Engineer: The target is a MADF domain-containing protein from Obtectomera: MACSKEKEVLFNVLDLYRDMPYLWLKSHKDYSNQPLRTEGFRVLLEIYKTFDEKATVKTIKNKLMNMRTNANARFANELAAVFSRV

The starting antibody Fv, with its heavy (HC) and light (LC) chains each numbered sequentially, is: VH: EVQLVESGGNLVQPGGSLRLSCEVSGFTLSGNYMSWVRQAPGQGLEWLSIIFRYGYTFYAESVKDRFTISRPDSKNTLYLQMNSLRAEDTGTYFCARVHGGDNFYFDVWGQGTTVTVSS VL: DIQMTQSPSSLSASVGDRVTITCQASQDISDRLNWYQQKPGKAPKLLIYGADTLQTGVSSKFSGSGSGTHFTLTISSLQPEDIATYYCQQSFILPPSFGGGTKVEIK

Folding the sequences together gives this model.
Amino acid sequence: MACSKEKEVLFNVLDLYRDMPYLWLKSHKDYSNQPLRTEGFRVLLEIYKTFDEKATVKTIKNKLMNMRTNANARFANELAAVFSRV
Amino acid sequence: EVQLVESGGNLVQPGGSLRLSCEVSGFTLSGNYMSWVRQAPGQGLEWLSIIFRYGYTFYAESVKDRFTISRPDSKNTLYLQMNSLRAEDTGTYFCARVHGGDNFYFDVWGQGTTVTVSS
Amino acid sequence: DIQMTQSPSSLSASVGDRVTITCQASQDISDRLNWYQQKPGKAPKLLIYGADTLQTGVSSKFSGSGSGTHFTLTISSLQPEDIATYYCQQSFILPPSFGGGTKVEIK
């Protein structure tokens, strides 16, 4: 139940994250643009808060980092779509 | 051919409600970001709301809690439900497709529908 | 929120003139600046996105430049069909915001 809702919300977060290459593509001209990055994570957090209203930017950053680093399992298709742009 | 056609604009009294429709053709509505933008007579453009590809919504503060953007899955129609209307809500209402990704811009616009809020 | 200031608010020029419209942001918005044309009684039409990129199907008489807080739209040779109000719009943060518009007329 909670796992299923979190999975749905994280899928939506990943879809938007893909549209924000300055958050994950080191060669992007805005990769070091802190105001733009702050805004990007703010919007991603707004989506994630529909699952966990007490989440912080650190929460969503950790979720995204773990999914990217481990290439682990549950979101393999979503991860492949996000990171195919490398 | 990509087209957006708004309808539902009308004369309404203050405190009233109105639902605007935007029929889309030439693309799948549910896979796209969409917005409503309005223009008071003789004035500039004012962004009102966006619906994201998977249904998350954001609103301008001027209309938050009074307006609701939606798109039922079984239709290729975008809606704007407007409640508690005020005289300052008078204007032409455009739906627009929003290009997603690195830069958000309004790449396709409808012709607009006119709302008049008057005693 | 980010305020966008356009200048001039209106202008008149002769056919064939080079016209420049400016837009200033209240903070650095990188290149997240878009330009629209709205002819009288019509919907807006996208001209330029990302400060300097011409939208598909738009005449190359239009060009954009700038980054940070100062942006320009240039019409290389003004013609009667270019009578319109031109708007800039920032897409750096939500909510997006428009400039107040620049009305362009022919003398």
């Amino acid at each position: 139940m909670a796992c299923s809702k979190e999975k749905e919300v994280l899928f939506n977060v990943l879809d938007l994250y893909r549209d924000m290459p300055y958050l994950w593509l080191k060669s992007h001209k805005d990769y070091s643009n802190q105001p733009l990055r702050t805004e990007g994570f703010r919007v991603l957090l707004e989506i994630y808060k529909t699952f966990d209203e007490k989440a912080t930017v650190k929460t969503i950053k950790n979720k995204l980092m773990n999914m990217r680093t481990n290439a682990n399992a549950r979101f393999a298709n979503e991860l492949a779509a996000v990171f195919s742009r490398v | 051919e990509v087209q957006l056609v708004e309808s539902g604009g009308n004369l309404v009294q203050p405190g009233g409600s109105l639902r605007l429709s935007c029929e889309v053709s030439g693309f799948t509505l549910s896979g796209n970001y969409m917005s409503w933008v309005r223009q008071a007579p003789g004035q500039g453009l004012e962004w009102l709301s966006i619906i994201f590809r998977y249904g998350y919504t954001f609103y301008a503060e001027s209309v938050k809690d009074r307006f609701t953007i939606s798109r039922p899955d079984s239709k290729n129609t975008l809606y704007l439900q407007m409640n508690s209307l005020r005289a300052e809500d008078t204007g032409t209402y455009f739906c627009a497709r929003v290009h997603g990704g690195d830069n958000f811009y309004f790449d396709v616009w409808g012709q607009g529908t006119t709302v008049t809020v008057s005693s | 929120d980010i305020q966008m200031t356009q200048s001039p608010s209106s202008l008149s020029a002769s056919v064939g003139d080079r016209v420049t419209i400016t837009c200033q942001a209240s903070q650095d918005i990188s290149d997240r600046l878009n330009w629209y044309q709205q002819k009288p009684g019509k919907a807006p039409k996208l001209l330029i996105y990302g400060a300097d990129t011409l939208q598909t199907g738009v005449s190359s008489k239009f060009s954009g430049s700038g980054s940070g807080t100062h942006f320009t739209l240039t019409i290389s040779s003004l013609q009667p069909e270019d009578i319109a109000t031109y708007y800039c719009q920032q897409s750096f943060i939500l909510p997006p915001s428009f400039g107040g518009g620049t009305k362009v007329e022919i003398k």

Analyst: All structures and outcomes here are computed, not measured.

Engineer: Is LC Phe92 to Tyr a predicted upgrade or downgrade?

Analyst: A downgrade. Tyr keeps the Phe ring's packing on target Pro35 and Leu36 and adds hydrogen bonds to target Asn33 and the Leu36 backbone. Those bonds may not repay the cost of taking a hydroxyl out of water.

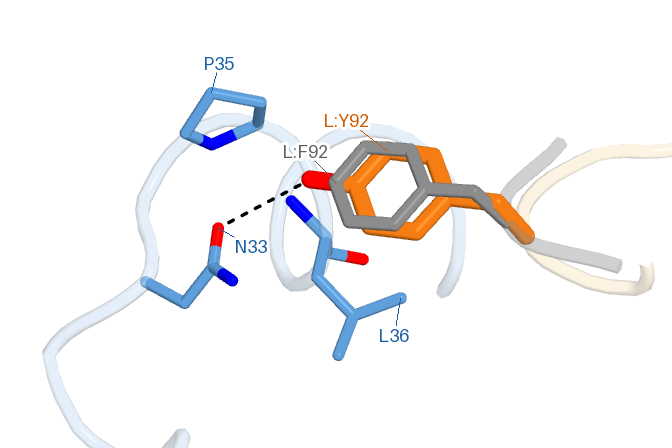
LC Phe92 to Tyr near target Asn33, Pro35 and Leu36, with the old side chain gray, the new one orange and the target blue. These views use one predicted model apiece and draw its polar contacts as dashes; the text goes by what most predictions agree on, which may be fewer bonds.

Engineer: Is LC Arg32 to Tyr predicted to strengthen or weaken binding?

Analyst: To weaken it greatly. Arg forms a salt bridge with target Asp30, despite the like charge of target Lys29 nearby. The Tyr variant has no reliable pose, so I can only infer that the bridge matters.

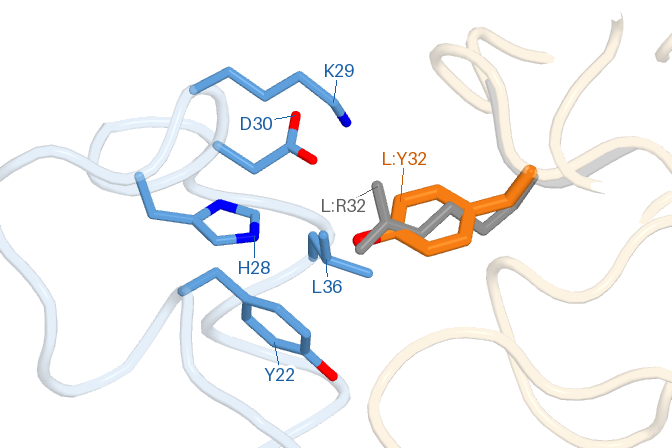
LC Arg32 to Tyr, overlaid on the earlier pose near target Lys29 and Asp30.

Engineer: Does HC Asp102 to Ser improve on the working design?

Analyst: No, predicted binding declines. Asp102 has a backbone hydrogen bond with target Asp19, packs against target Pro21 and hydrogen-bonds to target His28. Ser trades all that for contact with target Met20, and HC Phe58 loses target Glu46. Asp probably helps seat this CDR-H3 loop.

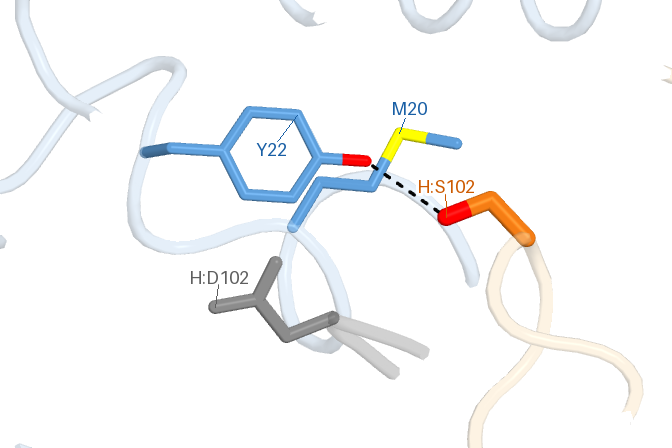
HC Asp102 to Ser in the new pose, near target Met20 and Tyr22.

Engineer: Give me a call on HC Tyr56 to Arg: keep, cut or indifferent?

Analyst: Cut; predicted binding worsens sharply. Arg gains a salt bridge with target Glu46 but gives up the ring's packing on target Ile47 and Thr50. HC Phe52 also loses target Ile47, and LC Leu94 its backbone bond to target Arg42. Nonpolar packing seems worth more here than a charge pair.

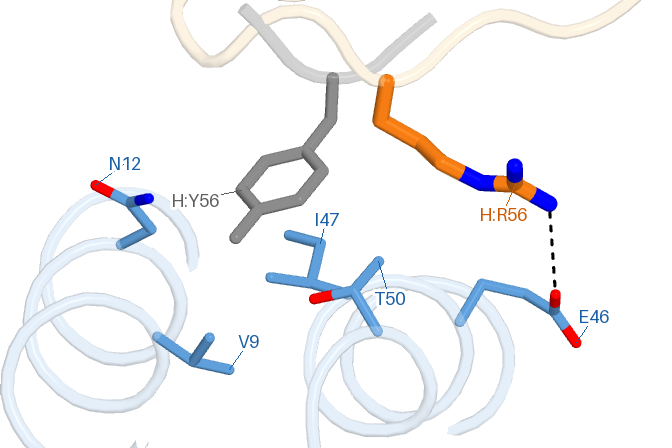
HC Tyr56 to Arg near target Glu46, Ile47 and Thr50.

Engineer: Does HC Tyr54 to Lys leave predicted binding unchanged?

Analyst: No, it goes up, and this becomes the working design. Both residues lie against target Asn12 and Asp15, so the contacts alone don't explain the gain. A positive charge may suit the acidic surroundings, though no salt bridge appears.

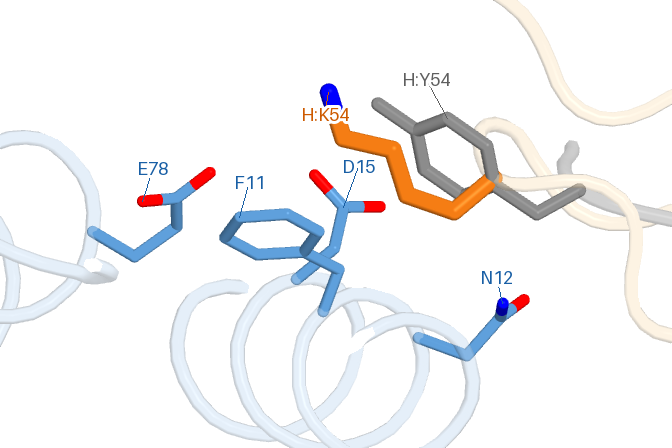
HC Tyr54 to Lys near target Asn12 and Asp15.

Engineer: Is HC Arg53 to Thr an upgrade or a downgrade?

Analyst: A large predicted downgrade. This CDR-H2 Arg packs on target Asp15 and, in the starting model, forms salt bridges with target Asp15 and Asp19. Short, neutral Thr cannot make such bridges, and the variant finds no convincing pose.

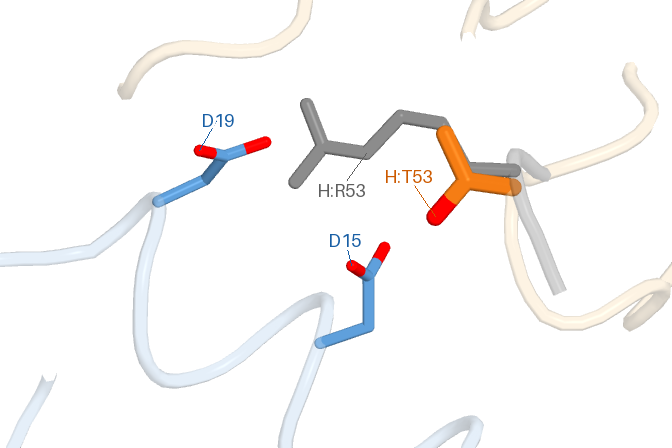
HC Arg53 to Thr, overlaid on the earlier pose near target Asp15 and Asp19.

Engineer: Should HC Tyr56 to Phe strengthen or weaken binding?

Analyst: Neither; predicted binding stays about the same, so Tyr remains. In the working design Tyr rests on target Ile47, while Phe touches both target Ile47 and Thr50. The ring appears to matter more than the hydroxyl.

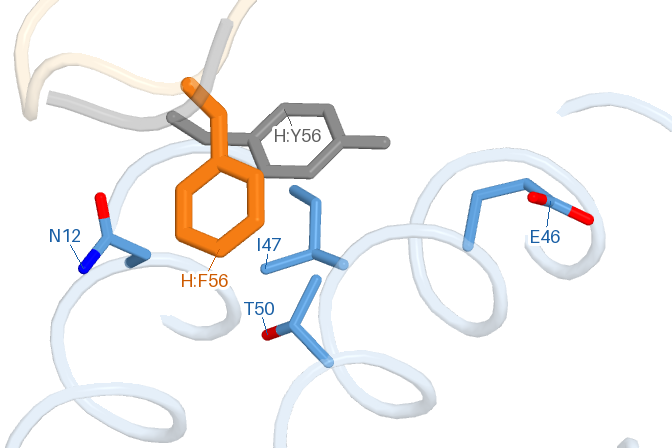
HC Tyr56 to Phe near target Ile47 and Thr50.

Engineer: Compared with the working design, does HC Lys54 to Gln improve binding?

Analyst: No, predicted binding declines. Gln leaves target Asn12, hydrogen-bonds to target Asp15 and Asp19, and packs on target Asp15 and Leu16. HC Tyr56 gains a bond to target Asn12, but HC Tyr33 loses target Leu16 and HC Phe52 loses target Ile47. The lost charge and packing may outweigh the new bonds.

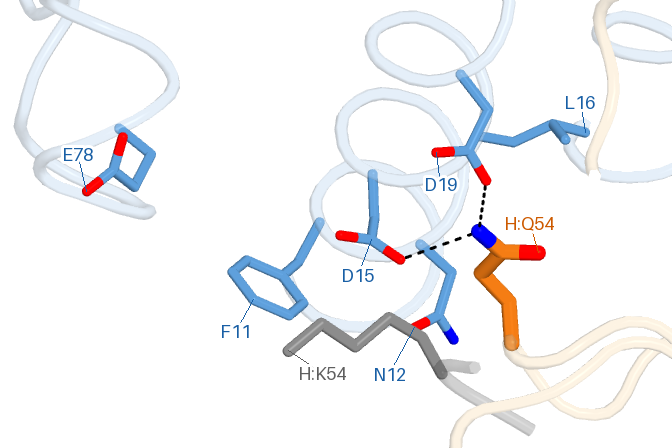
HC Lys54 to Gln near target Asn12, Asp15, Leu16 and Asp19.

Engineer: HC Gly100 to His: keep, cut or indifferent?

Analyst: Indifferent; predicted binding is flat, and Gly stays. Either residue only grazes target Asp19, so the added ring seems to find nothing to grip.

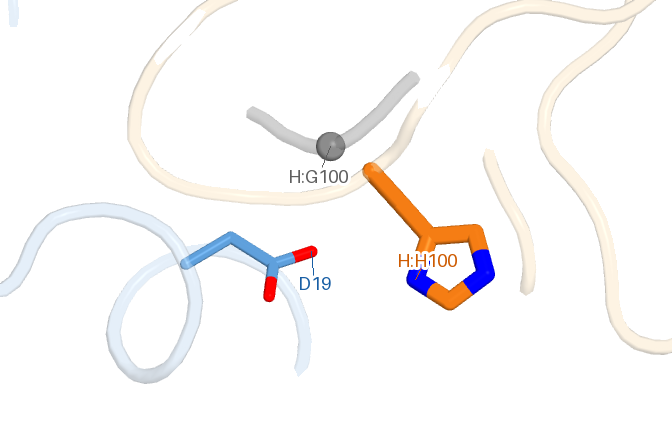
HC Gly100 to His near target Asp19.

Engineer: Does HC Gly101 to Asn leave binding unchanged?

Analyst: No, predicted binding goes up, and the mutation joins Lys54 in the working design. Gly hardly reaches target Asp19, whereas Asn hydrogen-bonds to it, a natural pairing of amide and carboxylate that likely explains the gain. HC Asp102 also exchanges packing on target Tyr22 for target His28.

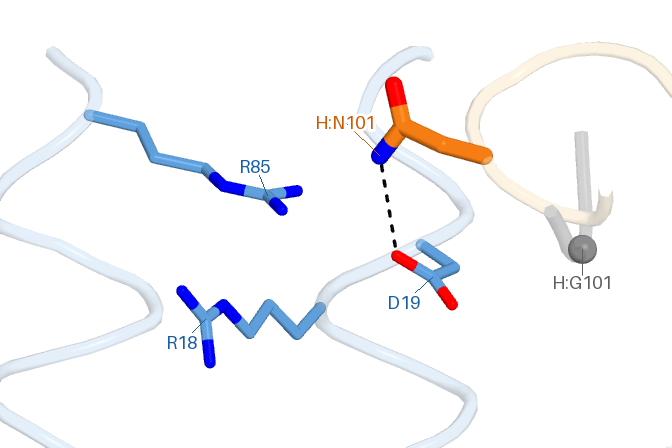
HC Gly101 to Asn in the new pose, near target Arg18, Asp19 and Arg85.

Engineer: Is HC Arg53 to Gln an upgrade or a downgrade?

Analyst: A steep predicted downgrade. In the working design, Arg packs and forms a salt bridge with target Asp15, although target Arg18 is close. Gln is longer than Thr yet also yields no dependable pose, which points to the missing charge.

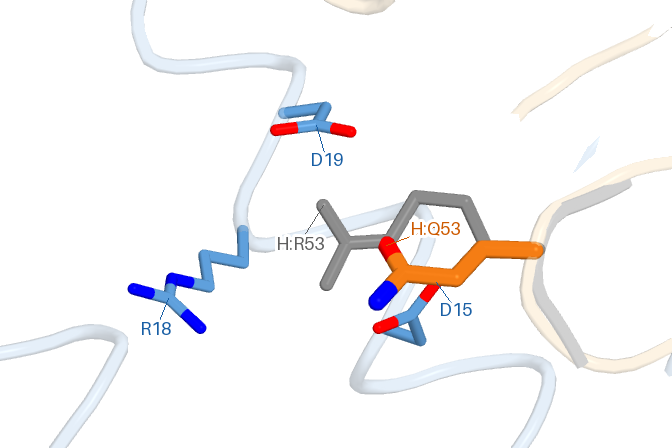
HC Arg53 to Gln, overlaid on the earlier pose near target Asp15, Arg18 and Asp19.

Engineer: With HC Asn101 in place, does HC Tyr56 to Phe strengthen or weaken binding?

Analyst: Neither; predicted binding is about level, so Tyr stays. Phe lacks the backbone hydrogen bond that Tyr now has with target Asn12, but keeps target Ile47 and adds Thr50, while HC Phe58 gains target Val43. These changes may cancel.

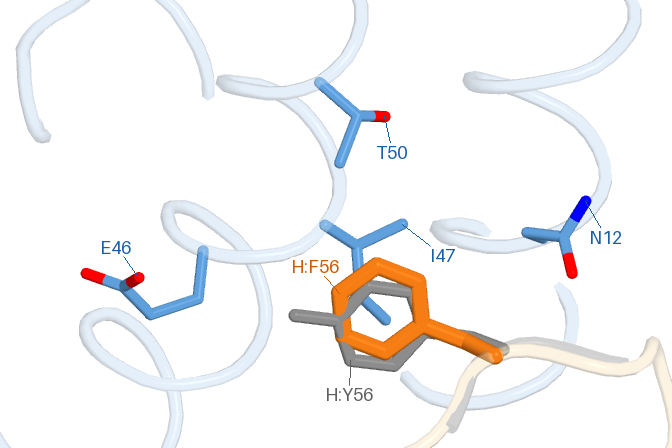
HC Tyr56 to Phe near target Asn12, Ile47 and Thr50.

Engineer: Does HC Arg53 to Leu improve on the working design?

Analyst: No, predicted binding falls a long way. The salt bridge to target Asp15 goes, and Leu merely brushes target Asp15 and Asp19. HC Asn101 loses its bond to target Asp19, and HC Tyr56 swaps its bond with target Asn12 for one to the target Glu46 backbone. Hydrophobic bulk apparently cannot replace the charge either.

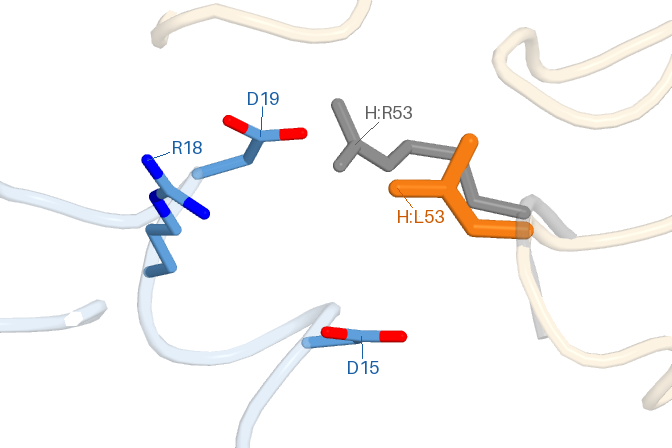
HC Arg53 to Leu near target Asp15, Arg18 and Asp19.

Engineer: What's your call on HC Gly100 to Asp: keep, cut or indifferent?

Analyst: Cut; predicted binding is far worse. Gly skims target Asp19, and Asp makes no lasting target contact. The bonds from HC Asn101 to target Asp19 and HC Tyr56 to target Asn12 disappear, and HC Asp102 packs on target Tyr22 instead of His28. Since His is tolerated here, repulsion from target Asp19 is a likelier cause than size.

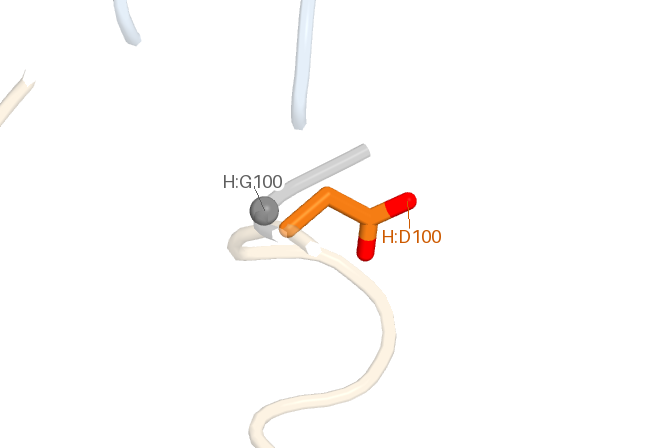
HC Gly100 to Asp, with no target residue close enough to draw.

Engineer: Does LC Phe92 to Leu leave binding unchanged?

Analyst: Yes, about unchanged in the prediction, so Phe stays. Leu covers the same target Pro35 and Leu36, suggesting that this patch favors a nonpolar partner, aromatic or not. Elsewhere, gains such as LC Arg32 packing on target Leu36 come with losses such as HC Tyr56's bond to target Asn12.

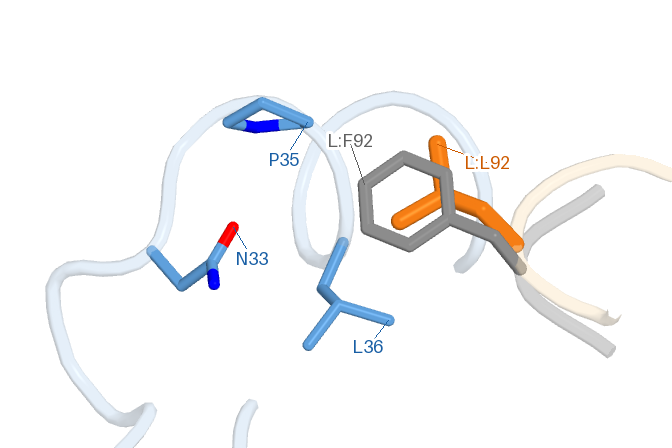
LC Phe92 to Leu near target Asn33, Pro35 and Leu36.

Engineer: Is LC Asp31 to Trp an upgrade or a downgrade?

Analyst: Neither; a predicted sideways move, so Asp stays. Asp forms a salt bridge with target Lys29 but sits near the like-charged target Asp30. Trp removes both interactions and packs on target Lys29. LC Ser30 gains a hydrogen bond to target Asp30, and LC Arg32 gains packing on target Tyr22 and Leu36, plausibly offsetting the lost bridge.

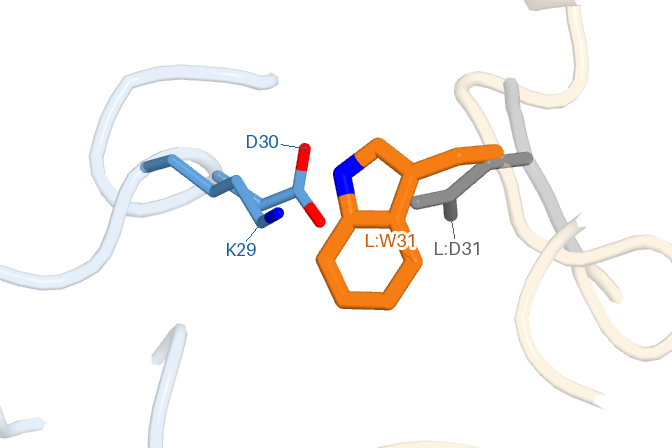
LC Asp31 to Trp near target Lys29 and Asp30.

Engineer: Which design is best overall?

Analyst: The one carrying HC Tyr54 to Lys and HC Gly101 to Asn. It is predicted to bind better than the start, with a confidently modelled interface: VH: EVQLVESGGNLVQPGGSLRLSCEVSGFTLSGNYMSWVRQAPGQGLEWLSIIFRKGYTFYAESVKDRFTISRPDSKNTLYLQMNSLRAEDTGTYFCARVHGNDNFYFDVWGQGTTVTVSS VL: DIQMTQSPSSLSASVGDRVTITCQASQDISDRLNWYQQKPGKAPKLLIYGADTLQTGVSSKFSGSGSGTHFTLTISSLQPEDIATYYCQQSFILPPSFGGGTKVEIK

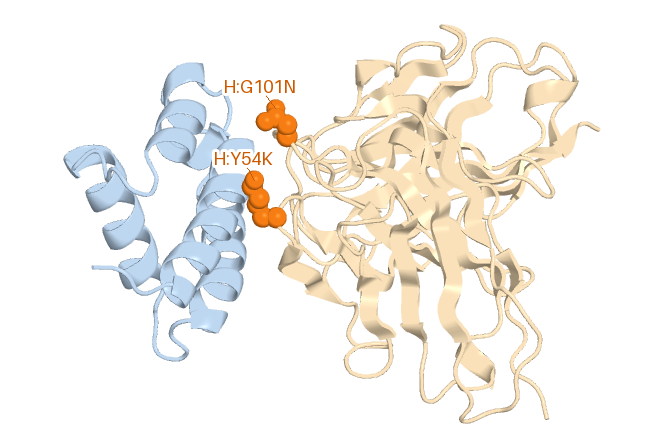
The final complex, with the target pale blue, the binder pale orange and the mutated side chains as orange spheres.

Engineer: What does this target want from a binder?

Analyst: Around target Asp15 and Asp19, the predictions favor Arg at HC 53, Lys at HC 54 and a hydrogen-bonding Asn at HC 101. They also favor Asp at HC 102, beside target Pro21 and His28, and Arg at LC 32, facing target Asp30.

For nonpolar packing, they favor Tyr or Phe at HC 56 on target Ile47, and Phe or Leu at LC 92 on target Pro35 and Leu36. HC Tyr33, HC Phe52, LC Ile93 and LC Leu94 also carry the modelled interface but are untested.

The predictions argue against neutral residues at HC 53, Tyr at LC 32 or LC 92, Asp at HC 100, and polar contacts gained at the expense of existing packing.